# Designing a minibinder against a bacterial solute-binding protein

A phenylalanine stands out from a β-strand at this site, with a helix running nearby. The target is a solute-binding protein family 3/N-terminal domain-containing protein from Enterobacteriaceae, possibly just one domain of it. All structures and binding outcomes here are computed, not measured.

Target sequence: MIPITSQNRIPLLQNGTFDFECGSTTNNAERQKQAAFSNTIFVVGTRLLTKKGGDIKDFADLKGKAVVVTSGTTSEVLLNKLNEEQKMNMRIISAKDHGDSFRTLESGRAVAFMMDDALLAGERAKAKKPDNWEIVGKPQSQEAYGCMLRKDDPQSQKADG

Starting binder, 90 residues: SLIRYIPLTVPLFAGGEITFLFPVSERRSARRLARLMKRNANKTDLYAGIFAELAESGDREAHRLLAEFFRDPSERTMEKLKRKYDRMQQ

In silico complex, binder last:
Amino acid sequence: MIPITSQNRIPLLQNGTFDFECGSTTNNAERQKQAAFSNTIFVVGTRLLTKKGGDIKDFADLKGKAVVVTSGTTSEVLLNKLNEEQKMNMRIISAKDHGDSFRTLESGRAVAFMMDDALLAGERAKAKKPDNWEIVGKPQSQEAYGCMLRKDDPQSQKADG
Amino acid sequence: SLIRYIPLTVPLFAGGEITFLFPVSERRSARRLARLMKRNANKTDLYAGIFAELAESGDREAHRLLAEFFRDPSERTMEKLKRKYDRMQQ
Repeated sequence: MIPITSQNRIPLLQNGTFDFECGSTTNNAERQKQAAFSNTIFVVGTRLLTKKGGDIKDFADLKGKAVVVTSGTTSEVLLNKLNEEQKMNMRIISAKDHGDSFRTLESGRAVAFMMDDALLAGERAKAKKPDNWEIVGKPQSQEAYGCMLRKDDPQSQKADG
Repeated sequence: SLIRYIPLTVPLFAGGEITFLFPVSERRSARRLARLMKRNANKTDLYAGIFAELAESGDREAHRLLAEFFRDPSERTMEKLKRKYDRMQQ
């Protein structure tokens, strides 16, 4: 069984080859035998947490800016790829965990924190002044938690098996 | 054969939304989640973060608790998630 991390989710899901159970890579047959696996999926999009009223409203606004991601996540991979392919000249700061990423944003060392919108909402909710922060940007990718989705079709997974 | 899903879209407290997909056979669980989130509208951002962080973790207990929650969404099962989340933040 391979542990599921943010690094593994996006590439494998996009290829349609990844069996996903509530954070595990076990196939559907073994998942169903375990009885604890949920068939419910929630879908998140990778977006930006930023200071409300600032200049960042979408990913294009990151050109030339300092942006924080959490090390070892698919957001780190995606942001580096965006930076190279779009010639954005971002300064990408890799923080050790999501809390440190938020502190980097809060301190002003980065103008945005790129991550799954559900995770960003959680960090915002824990902030001292949540109303100072907003989630912006057109979702750059989809991630599904729970049951596995086929590549390019978030609803095609889940034969009754 | 293809399993059909019911989307449940829940607004987040500070704006935006999150979408859950339930198999049609689990319509009752979807309705329970909808009612739970409506009763706790001011906590939806926190709940979304808890779901995502526990799902992202490599922790088997966290995943078991998520499965239990989505089969039977309630304040009781949500509190179990919150306690697990709090331990992992220490």

The binder's second strand pairs with target I41 and V43, while its first helix lies against target F42 and the helix spanning A118 to K126. Each step mutates the best design so far, the baseline, and is compared with it.

## 1. G49N and F51L

In the binder's first helix, G49 makes a backbone hydrogen bond with target A118, and F51 rests on target F42. With both mutations, the variant is likely a far poorer binder than the baseline, which stays.

L51 still meets F42, but N49 trades its bond for contact with target G122, and the binder moves. Asparagine may hold the helices apart, though F51L could contribute.

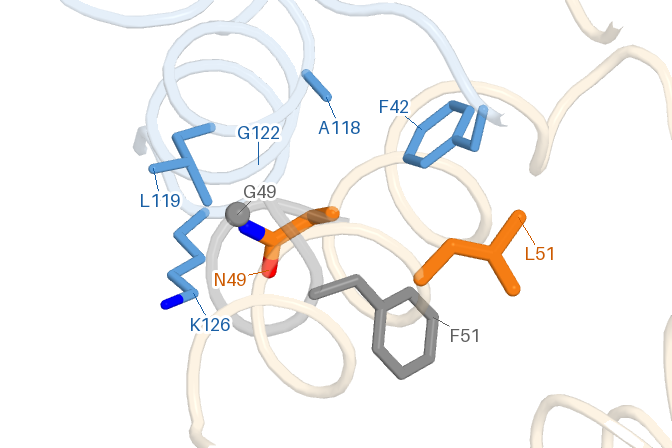
G49N and F51L near target F42, A118 and G122, with old side chains gray, new ones orange and target residues blue. Each close-up shows one of several predicted models, with close polar atoms joined by dashes; the discussion ignores those that don't recur across predictions.

## 2. D45I

Binder D45, in the same helix, touches target A121, bonds to G122 backbone to backbone, and forms a salt bridge with R124. The predicted call on D45I is much worse, and it is dropped.

No reliable bound arrangement emerges. A branched, greasy side chain probably fits badly where a small acid faced an arginine.

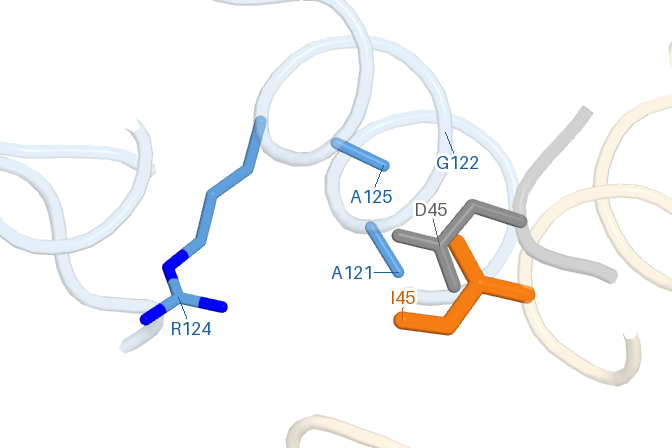
D45I beside target A121, G122 and R124.

## 3. E17L and E26M

Binder E17, on the second strand, grazes target D117, and loop residue E26 grazes target N39 and T40. The predicted effect of these mutations on binding is strongly negative, so neither is kept.

The model cannot place the binder with confidence. Such faint original contacts do not explain the loss.

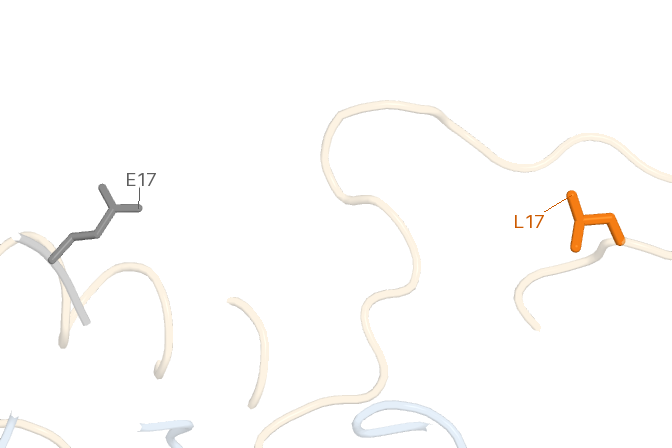
E17L laid onto the earlier design's pose, with no target residue close enough to draw.

## 4. I3V

Binder I3, in the N-terminal loop, has no lasting contact with the target. With I3V, the modelled complex seems about as tightly bound, and the baseline stands.

V3 gains a backbone hydrogen bond with target F20. As the binder repositions, its E56 gains target Y145 and its H63 loses target C22, so the changes may cancel.

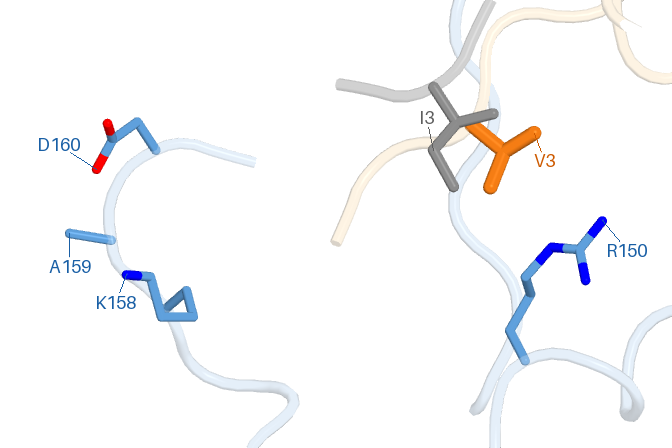
I3V near target R150, K158, A159 and D160.

## 5. N42G

Binder N42 sits in the first helix without consistently touching the target. As a variant of the baseline, N42G is a stronger predicted binder and becomes the new baseline.

G42 makes no steady contact either, but the binder resettles. Its L12 reaches target D117 and A121, and its A14 reaches A121, while its A52 leaves target F42 and Y145. The benefit looks indirect, perhaps from glycine letting the backbone adjust.

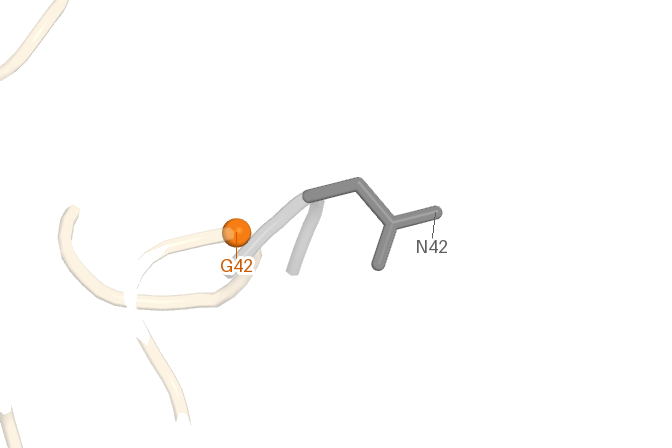
N42G, with no target residue close enough to draw.

## 6. V10I and A52V

Binder V10, on the first strand, holds no regular target contact, while A52, in the first helix, touches target A118 and L119. As far as predicted binding goes, the pair is beneficial, and both mutations carry forward.

I10 stays off the interface, and V52 lies against target L119 and Y145. Binder L12 adds target A118, and binder E53 gains a salt bridge with target K126 as D45 loses its own with R124. Valine plausibly fills a hydrophobic gap, but neither mutation is tested alone.

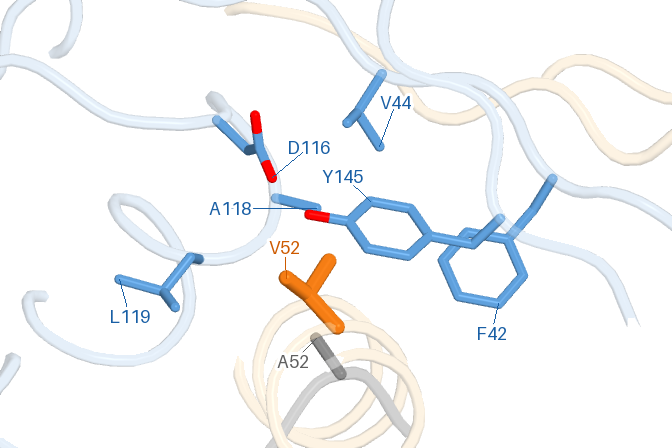
A52V among target F42, A118, L119 and Y145.

## 7. A14S and L66V

Binder loop residue A14 nestles against target A121, R124 and I135, with a backbone hydrogen bond to I135. L66, in the second helix, has no stable target contact. The double mutant is likely a much poorer binder and is set aside.

S14 keeps R124 and I135 but loses A121 and the bond, and binder L12 leaves the target helix. A hydroxyl may suit this snug spot poorly, or V66 may loosen the binder's own packing.

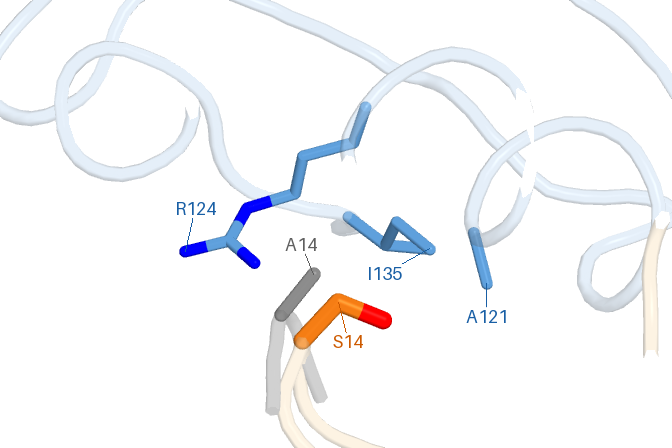
A14S beside target A121, R124 and I135.

## 8. A48Q

Binder A48, in the first helix, sits against target A118. The computed call on A48Q is far worse, so alanine stays.

No dependable complex is found. Glutamine is probably too long and polar for a space where two alanines meet.

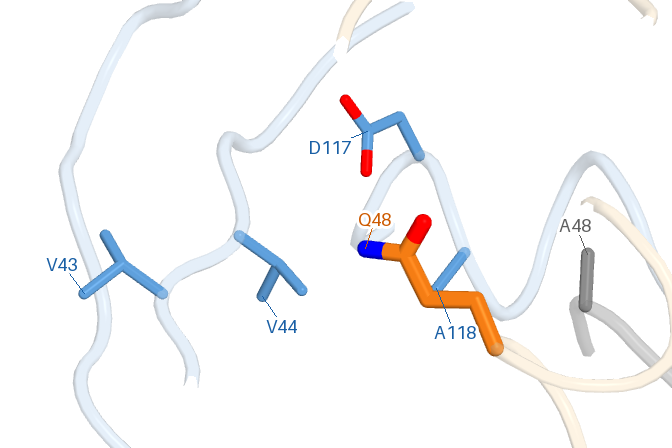
A48Q near target V43, V44, D117 and A118.

## 9. A14G and L54F

Binder A14 again contacts target A121, R124 and I135, while L54, in the first helix, has no persistent target partner. The predicted effect of the pair is roughly neutral, and the baseline is unchanged.

G14 gives up the packing but keeps the backbone bond to I135, and F54 stays off the interface. That bond may matter more than alanine's methyl group.

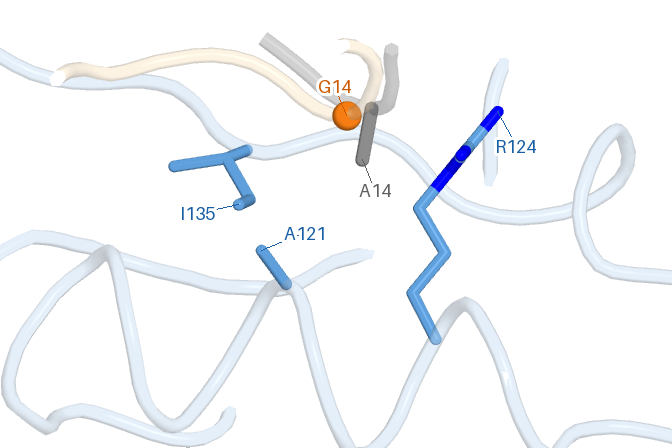
A14G beside target A121, R124 and I135.

## 10. G16D and R60K

Binder G16, on the second strand, only brushes target R47 and D117. R60, in the second helix, makes no sustained contact. With these mutations, the modelled complex seems far more loosely bound, and both are discarded.

D16 forms salt bridges with target R47 and R124 and touches I135, while K60 remains free. However, the binder shifts and its L12 loses target D117, A118 and A121. The new charge pairs may cost a closer fit.

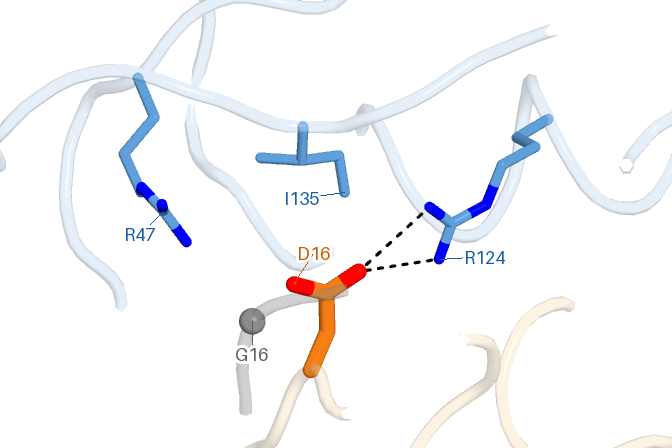
G16D with target R47, R124 and I135, the old binder laid onto the new pose.

## 11. G16L and F22L

Binder G16 skims target R47 and D117, and F22, farther along the strand, leans on target T40. This variant is a much weaker predicted binder and is not kept.

L16 contacts target R47 and I135, and L22 retains T40, but binder L12 again comes away. Seeing this with both an acidic and a hydrophobic residue suggests that position 16 lacks room, although each came with a second mutation.

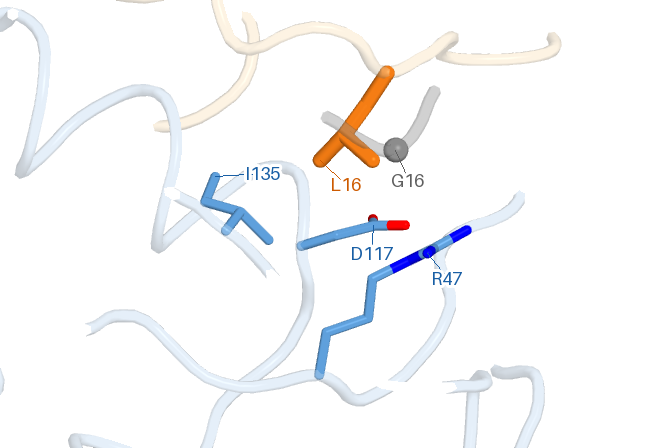
G16L near target R47, D117 and I135.

## 12. G49A and E56R

Binder G49 bonds through its backbone to target A118, and E56, in the same helix, touches and hydrogen-bonds to target H98. For predicted binding, the pair is highly detrimental, and the baseline holds.

R56 keeps the H98 bond and reaches target L119 and Y145. A49 loses its bond and only grazes the target helix, while binder D45 loses its bond to G122, as in step 1. Even a methyl may crowd position 49, though R56 could share the blame.

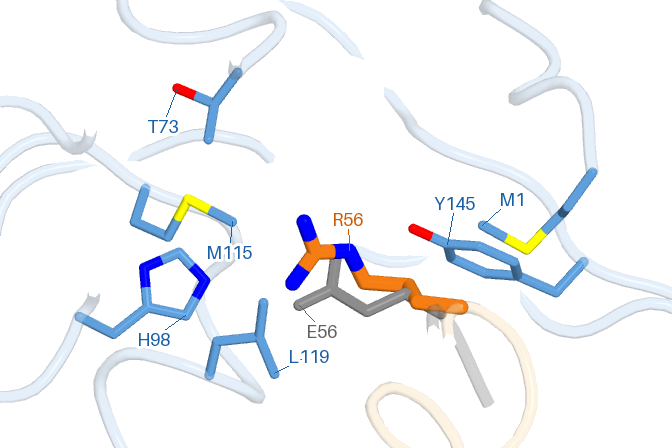
E56R among target H98, L119 and Y145.

## 13. R60P

Binder R60, in the second helix, has no settled contact with the target. R60P is likely on par with the baseline and is not adopted.

P60 also stays clear, and the other contacts persist. Proline may be tolerated because it sits early in the helix.

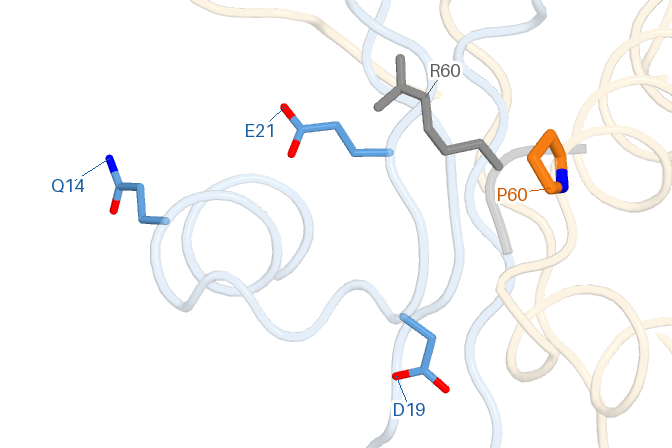
R60P with target Q14, D19 and E21.

## 14. A14E

Binder A14 fits against target A121, R124 and I135 and bonds to the I135 backbone. The predicted call on A14E is much worse, and it is rejected.

E14 holds no contact, despite the nearby arginine. The binder moves, and its L12 and E17 lose target D117. Glutamate is probably too large for a spot that accepts alanine or glycine.

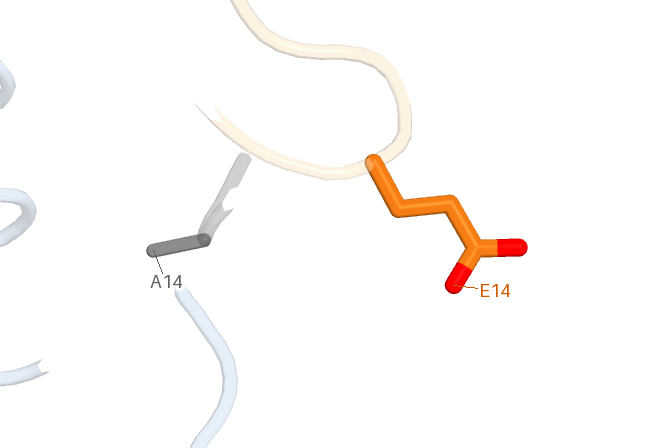
A14E, with the old binder laid onto the new pose and no target residue close enough to draw.

## 15. F51Y

Binder F51, in the first helix, lies against target F42. The predicted effect of F51Y is about neutral, so the baseline stays.

Y51 keeps that contact despite a shift in the binder's position. The aromatic ring apparently serves equally well with an added hydroxyl.

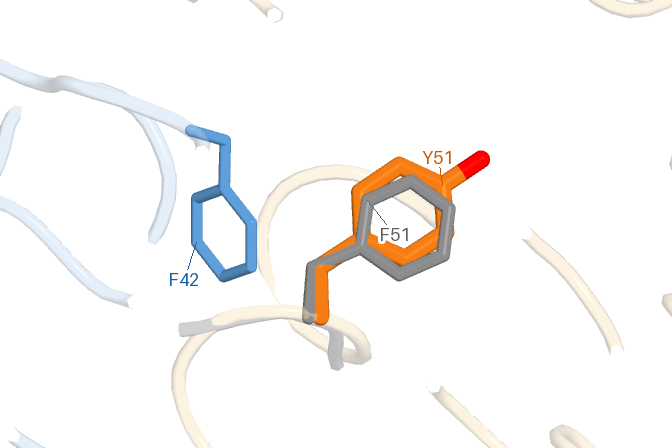
F51Y beside target F42.

## What this target wants

The best design comes from step 6 and carries V10I, N42G and A52V. It is predicted to bind far better than the start, with a confidently modelled interface.

Final binder: SLIRYIPLTIPLFAGGEITFLFPVSERRSARRLARLMKRNAGKTDLYAGIFVELAESGDREAHRLLAEFFRDPSERTMEKLKRKYDRMQQ

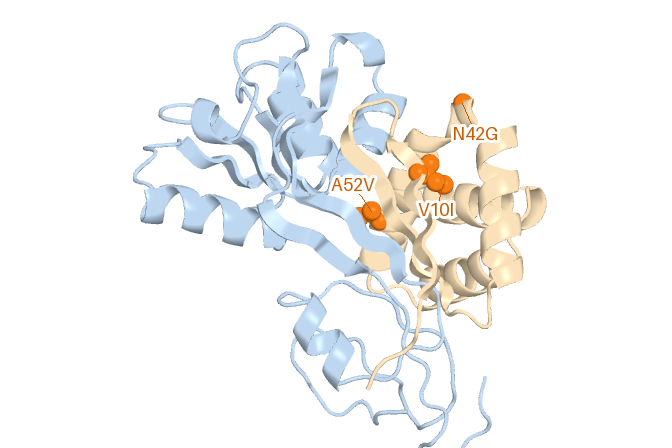
The final complex, with the target pale blue, the binder pale orange and side chains that differ from the start as orange spheres.

The predictions favor a binder strand whose T19 and L21 pair with target V43 and I41, and a hydrophobic cluster around target F42 built from binder I18, F20, F51, A55 and F70. Position 51 takes either phenylalanine or tyrosine. The best design also sets binder V52 against target L119 and Y145, with E53 pairing with target K126 and E56 bonding to target H98.

Along the target helix, they favor a close approach, with binder L12 lying on D117, A118 and A121, helped indirectly by glycine at binder position 42. That fit appears to need aspartate at binder position 45, alanine at 48, and alanine or glycine at 14, preserving the backbone bond to target I135. Glycine looks preferable at 16 and 49, though that evidence comes from paired mutations.

The main thing to avoid is added bulk at these tight positions, even when it offers a salt bridge. Replacing binder E17 and E26 together with hydrophobic residues is also disfavored, for reasons the contacts do not reveal.